Engineer: The binder covers a helical surface of the DUF1311 domain-containing protein from Synechococcus sp. HK01-R, where nonpolar side chains lie among charged ones.

The target sequence is MRQLLIVGALALVPQPAAAQPARIQCPGATTPQMRYCAAKSWEQSDAQLRQKVGKRLMEQWHEATKALCSYAYAPYKDGTIYPQMVVGCDDRLNRALLKEFRRRASP

The starting design, a 66-residue minibinder, is QFNFSPETRAKFRKGWRIRLDLIFKKAEESGSAGLSDAEILAELKKELGMSDEEFDQFIYFIIFAQ

A model of the two together, with the target as the first chain:
């Protein structure tokens, strides 16, 4: 039956598989490639922000970007590429905030 | 892609900075009754005198044209 699920489900430790995705040149040409590329870019900008802001501001920022990106992309909500559009939107906003911090540090 | 005039870009950059400052202020306040992001955006639209069309252009500017 499914007794092998427990051991086979350990194939759900995707770190080795994630460490071995097909080599993808970003920004990608297919939907899976574009989603991967958007996620990688977002991870980089998110990590940079977390170095500059405390947990509370990061939480408020995520709420704000989610609301803004959902508003902006609402017409495309049922489309196949909506998830990567929103992640791309989040990433762009992260980078806009990082740019604003640099601007304010150099009045 | 929109081509924003220098005057429009200055207005939208000002709006962006005001929005950020309100988010920062909300994060510094102890949890209670700060404005939601939707309320912040509505207040900015009113304060800056934006029509619905200009507001959509402002949102586009924030995301894509900074």
């Amino acid at each position: 039956m499914r007794q092998l699920l427990i051991v086979g489900a350990l194939a759900l430790v995707p770190q080795p598989a994630a460490a071995q995705p097909a080599r993808i040149q970003c920004p990608g040409a297919t939907t899976p490639q574009m989603r991967y590329c958007a996620a990688k870019s977002w991870e980089q900008s998110d990590a940079q922000l977390r170095q500059k802001v405390g947990k509370r501001l990061m939480e408020q920022w995520h709420e704000a970007t989610k609301a803004l990106c959902s508003y902006a992309y609402a017409p495309y909500k049922d489309g196949t590429i909506y998830p990567q559009m929103v992640v791309g939107c989040d990433d762009r906003l992260n980078r806009a905030l990082l740019k604003e911090f640099r601007r304010r540090a150099s009045p | 892609q929109f081509n924003f005039s220098p005057e429009t870009r200055a207005k939208f950059r000002k709006g962006w900075r005001i929005r950020l400052d309100l988010i920062f202020k909300k994060a510094e306040e102890s949890g209670s009754a700060g404005l939601s992001d939707a309320e912040i955006l509505a207040e900015l639209k009113k304060e800056l005198g934006m029509s619905d069309e200009e507001f959509d252009q402002f949102i586009y500017f924030i995301i894509f044209a900074q």

How does it sit?

Analyst: These structures and binding outcomes are all predictions, with no measured affinities behind them. Binder helix 1 lies along target R56, L57, Q60, W61, L97 and E100. Helices 2 and 3 cover the region around target A64, L68, Y71 and R92.

Engineer: What do the binder replacements R17K, F55V and F64A do together?

Analyst: They make a far poorer predicted binder. R17 in helix 1 forms a salt bridge with target E100, while F55 and F64 in helix 3 rest on target Y71 and R92. The variant has no reliable placement. Lysine keeps the charge, so losing the rings may matter more, but the effects cannot be separated.

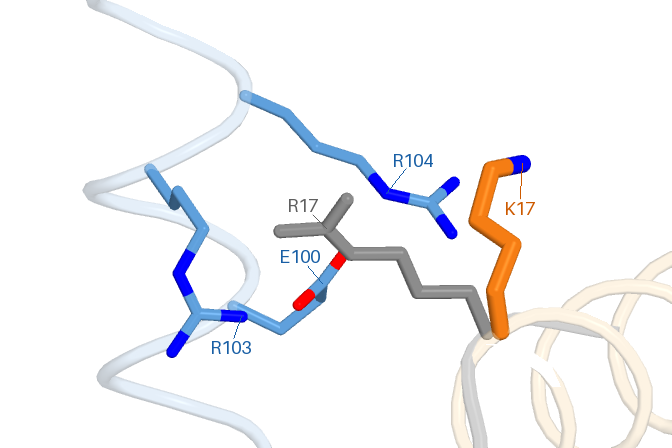
R17K overlaid on the earlier pose near target E100, R103 and R104, with the old side chain gray, the new one orange and target residues blue. Here and below, any dashes link polar atoms that lie close in one sampled model; the discussion ignores those that don't recur across predictions.

Engineer: And G31Q, in the loop after helix 1?

Analyst: It is expected to hurt badly. G31 only grazes target R56, and glutamine finds no lasting partner. Binder W16 and K26 lose their packing on target W61 and Q60, and A27 its hydrogen bond to R56. Perhaps the turn needs a backbone shape that glycine adopts easily.

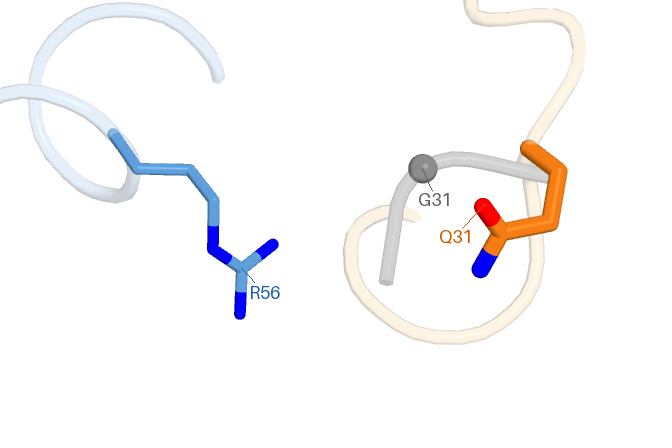
G31Q beside target R56.

Engineer: What about I23V, A27Q and G31Q?

Analyst: That is a much poorer predicted binder, with no dependable pose. In helix 1, I23 fits against target Q60, W61 and A64, and A27 against L57 and Q60. One shrinks and the other grows, but G31Q is already costly alone, so their share is unclear.

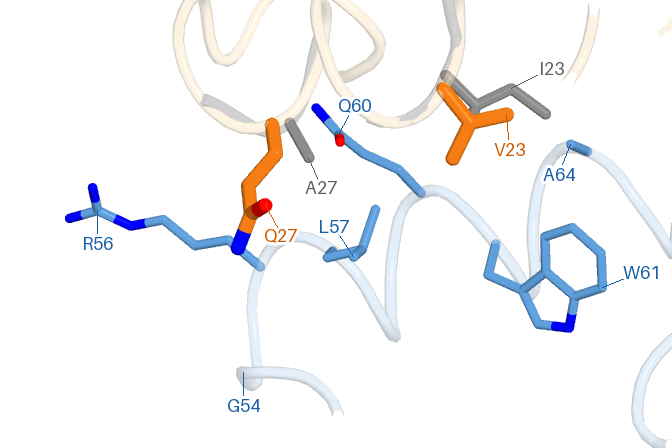
A27Q and I23V near target R56, L57, Q60, W61 and A64.

Engineer: How does F55M fare alone?

Analyst: It is expected to hurt greatly. The ring of F55 lies against target Y71, and with methionine the binder cannot be placed with confidence. Both are hydrophobic, which suggests that a flexible chain cannot stand in for a flat, rigid ring here.

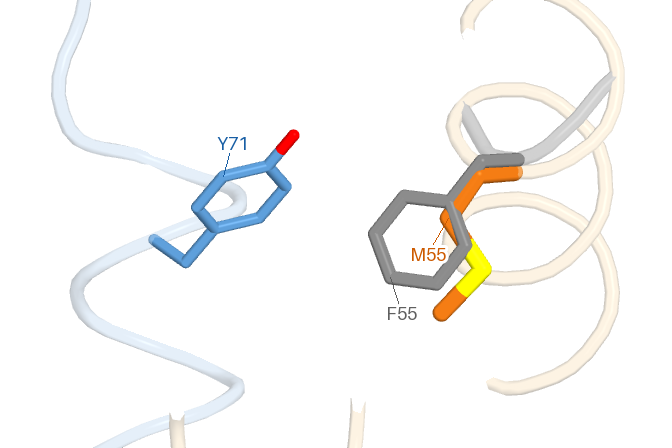
F55M overlaid on the earlier pose beside target Y71.

Engineer: And A27E?

Analyst: The result is a far poorer predicted binder, without a trustworthy pose. A27 nestles against target L57 and Q60 while its backbone hydrogen-bonds to R56. Glutamate could in principle pair with that arginine, but probably does not fit the space.

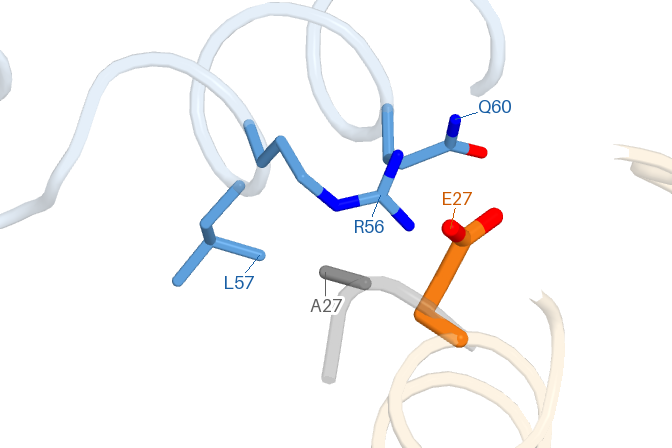
A27E overlaid on the earlier pose near target R56, L57 and Q60.

Engineer: What happens with S30P, in the loop after helix 1?

Analyst: It gives a far better predicted binder and becomes the best design so far, which further replacements build on. Serine has no lasting target contact, proline just brushes target R56, and binder E29 loses its backbone hydrogen bond to R56. Those contacts do not explain the gain. Proline restricts the backbone, so it may hold the loop in a useful shape.

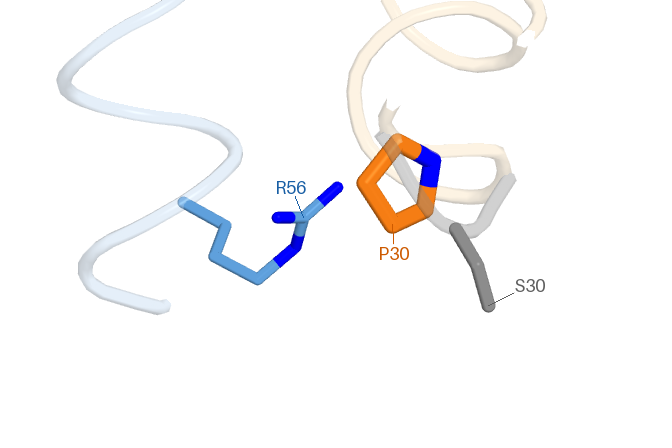
S30P beside target R56.

Engineer: What about G34K, further along that loop?

Analyst: It is expected to make little difference, and is not kept. Neither residue holds a contact with the target, so the lysine probably faces solvent. Binder D37 comes off target A67 at no evident cost.

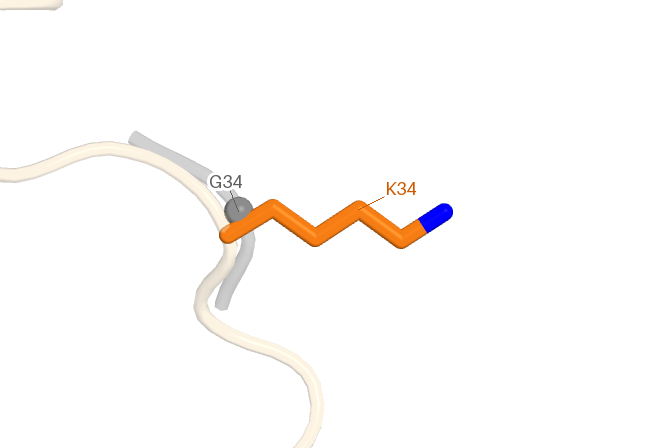
G34K, with no target residue close enough to be drawn.

Engineer: And L41R, in helix 2?

Analyst: That variant is a much poorer predicted binder. L41 meets target L68, leucine against leucine, and with arginine no credible pose emerges. Burying a charge at a nonpolar contact is a likely cause.

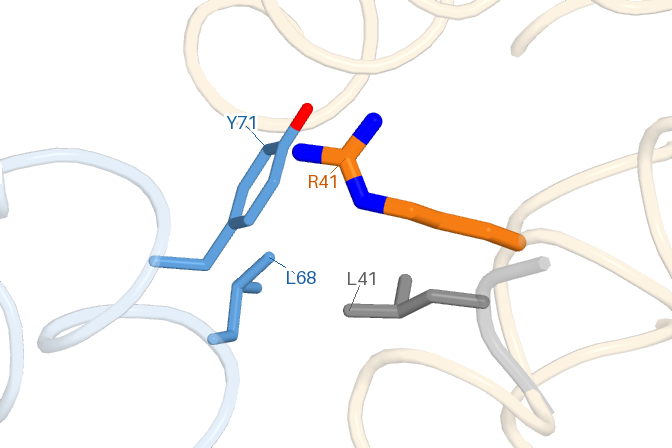
L41R overlaid on the earlier pose near target L68 and Y71.

Engineer: How do R13E, F55E and I63L fare?

Analyst: Together they are expected to hurt severely, and the pose becomes uncertain. R13 in helix 1 is close to target R103, so reversing its charge could relieve repulsion. But F55E puts an acid where a ring meets target Y71, and I63L reshapes helix 3's contact with target C89 and R92. The earlier F55M result makes position 55 a suspect.

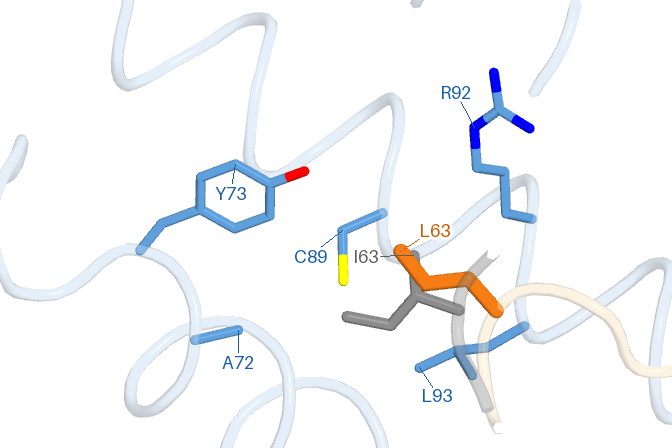
I63L overlaid on the earlier pose near target C89, R92 and L93.

Engineer: What about R13L, W16Y and I59V?

Analyst: They yield a far poorer predicted binder that cannot be reliably positioned. R13L removes the charge near target R103, W16Y shrinks the ring on target W61 and A96, and I59V trims helix 3's contact with target L68 and Y71. No single replacement can be blamed.

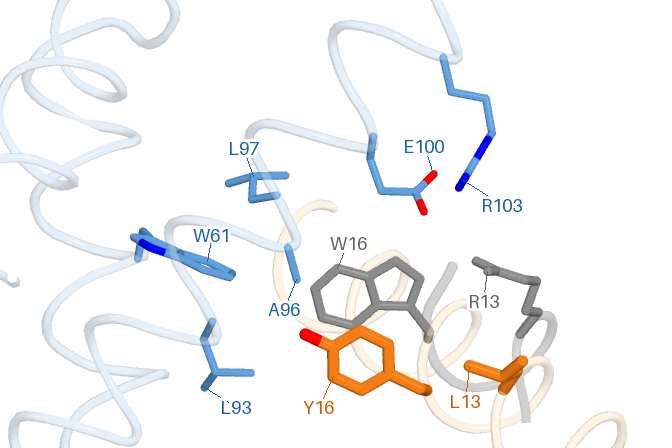
W16Y and R13L near target W61, A96, E100 and R103.

Engineer: And D21W, in helix 1?

Analyst: A large loss is expected. D21 forms a salt bridge with target R104 in the starting design, but only skims it in the best design so far. Tryptophan leaves no convincing pose. So light a contact hardly explains that, though the added bulk may be disruptive.

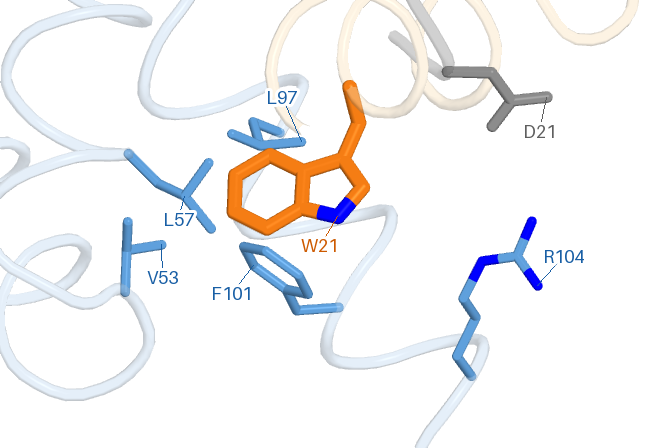
D21W near target L57, L97, F101 and R104.

Engineer: What does I59F do?

Analyst: It makes a much poorer predicted binder. I59 sits against target L68 and Y71, and with phenylalanine the placement is unresolved. The residue is still nonpolar, so the ring is probably too large or the wrong shape.

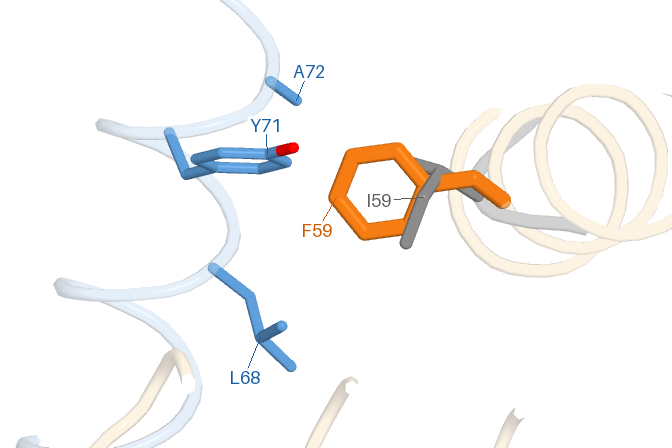
I59F near target L68, Y71 and A72.

Engineer: And A27L with I59V and F64V?

Analyst: That combination is expected to hurt badly, and has no dependable pose. Leucine adds bulk by target L57 and Q60, while the valines offer less surface to target L68, Y71 and R92. Crowding at binder position 27 would fit the A27E result, but is not isolated here.

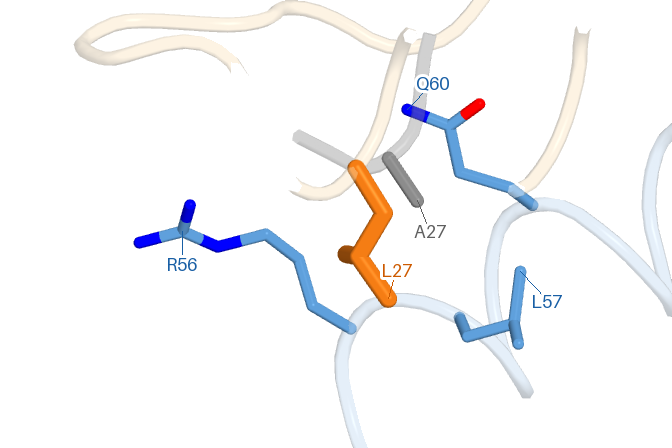
A27L near target R56, L57 and Q60.

Engineer: How about A27G?

Analyst: It is a far poorer predicted binder. Alanine's packing and backbone hydrogen bond give way to faint contact with target R56, L57 and Q60. Its methyl group seems to fill a small space, and glycine may also loosen the helix.

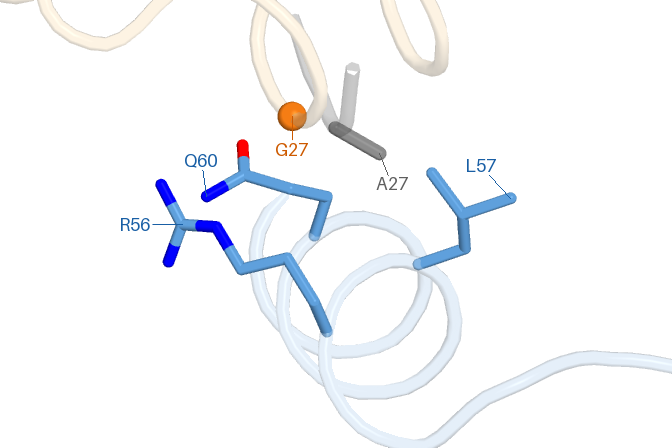
A27G near target R56, L57 and Q60.

Engineer: What about R13Q, W16Y and Q66E?

Analyst: They are expected to hurt greatly, leaving the pose in doubt. The charge near target R103 goes, the ring on target W61 and A96 shrinks, and an acid replaces the terminal Q66, which has a backbone hydrogen bond to target K99. Their separate effects are unknown.

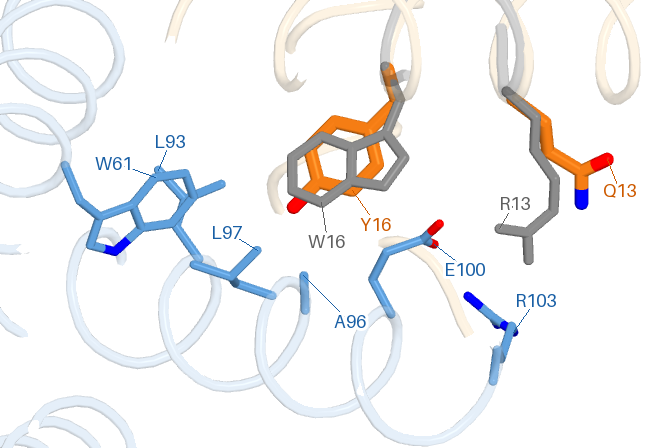
W16Y and R13Q overlaid on the earlier pose near target W61, A96, E100 and R103.

Engineer: And R19M, A27Y and I63Y?

Analyst: This is a much poorer predicted binder, in a shifted pose. In helix 1, M19 keeps arginine's contact with target L68 but not its hydrogen bond to the backbone of target A64, and Y27 holds no target contact. Y63 packs widely and hydrogen-bonds to the backbone of target L68 and C69, yet binder W16 leaves target W61. New contacts in one place need not make up for losses elsewhere.

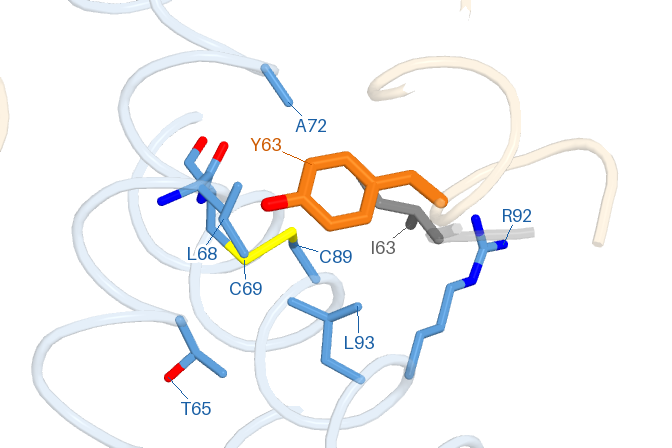
I63Y near target L68, C69, A72, C89 and L93.

Engineer: What does Q66E do by itself?

Analyst: It is expected to hurt severely. The hydrogen bond to target K99 disappears and glutamate finds no stable partner. The binder shifts, taking W16 off target W61 and R19 off target A64 and L68. Why a terminal charge reaches so far is unclear, but it could account for the earlier loss with R13Q and W16Y.

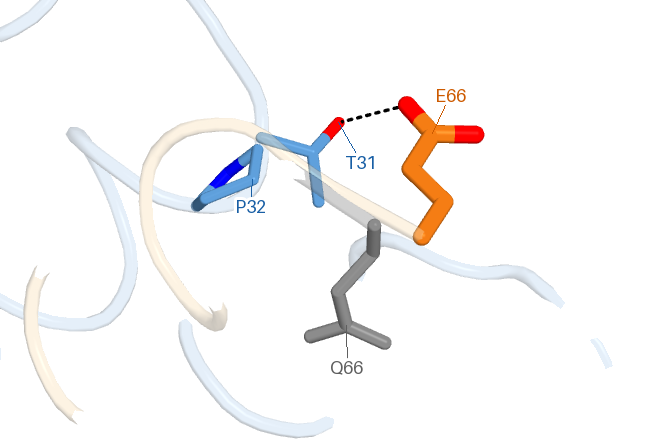
Q66E near target T31 and P32, with the old binder laid onto the new pose.

Engineer: How do F24Q, K26R and I59V fare?

Analyst: They make a better predicted binder, now the best design so far. In helix 1, Q24 gives up phenylalanine's packing on target L57, L97 and F101, only grazing L57. R26 stays on target Q60, and V59 on target L68 and Y71. Binder W16, R19 and A27 gain contact with target L93, W61 and R56 respectively, while R19 leaves L68 and L20 leaves W61 and E100. Helix 1 may be seated more favorably, but no one replacement earns the credit, and I59V also appears in poorer variants.

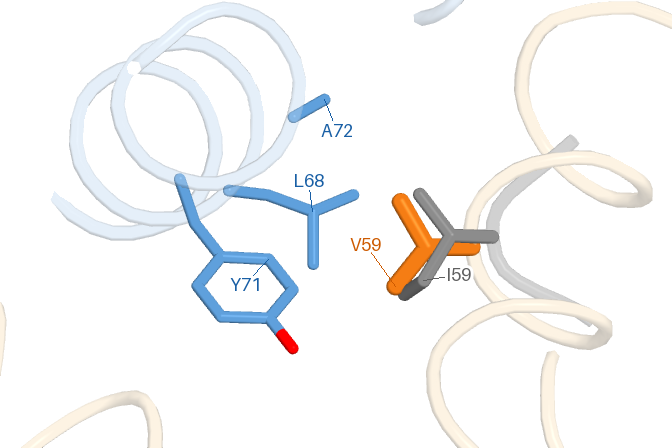
I59V near target L68, Y71 and A72.

Engineer: And W16R, R19L and I23V?

Analyst: The outcome is a far poorer predicted binder. W16 covers target W61, L93, A96 and E100 and hydrogen-bonds to E100, whereas arginine loses all that and puts a like charge near target R103. L19 packs on target W61 and L68 without the hydrogen bond to A64, and V23 trades target A64 for L57. Binder R13 also loses its salt bridge with target E100. Losing the tryptophan is a plausible main cause, though it is not isolated.

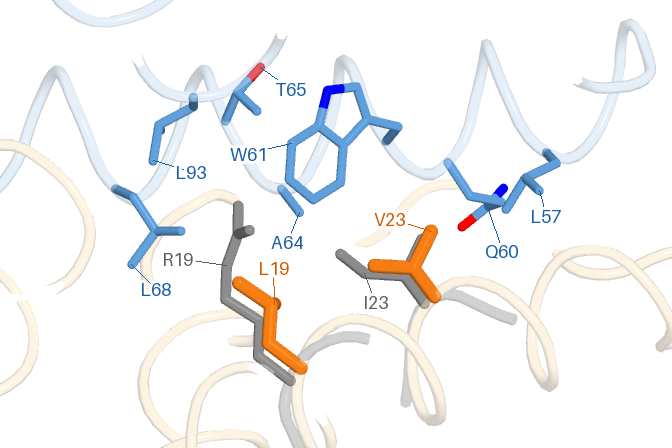
I23V and R19L near target L57, Q60, W61, A64 and L68.

Engineer: Which design is best overall?

Analyst: The one carrying F24Q, K26R, S30P and I59V. It is a far better predicted binder than the start, with a confidently modelled interface.

Its sequence is QFNFSPETRAKFRKGWRIRLDLIQKRAEEPGSAGLSDAEILAELKKELGMSDEEFDQFVYFIIFAQ

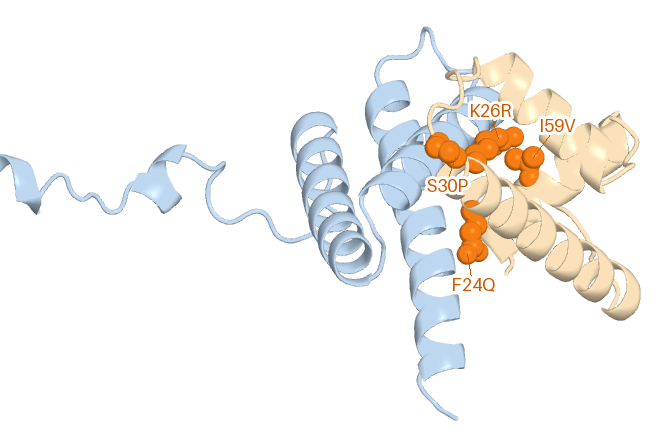
The final complex, with the target pale blue, the binder pale orange and side chains that differ from the start as orange spheres.

Engineer: So what does this target want from a binder?

Analyst: The predictions favor a close fit across two nonpolar patches. Around target W61, L93 and L97, binder helix 1 supplies W16, L20 and I23, with alanine at 27 against L57 and Q60. Around target L68 and Y71, they favor leucine at binder position 41, an aromatic ring at 55 and a compact branched side chain at 59, with I63 and F64 on target R92. Polar contacts frame these patches: binder R13 with target E100, R19 with the A64 backbone, D37 with K66 and D56 with Y71. The binder's loop does best with proline at 30 and glycine at 31.

The evidence is firmest where replacements come singly. It argues against glycine or glutamate at binder position 27, glutamine at 31, arginine at 41, methionine at 55, bulky rings at 21 or 59, and glutamate at 66.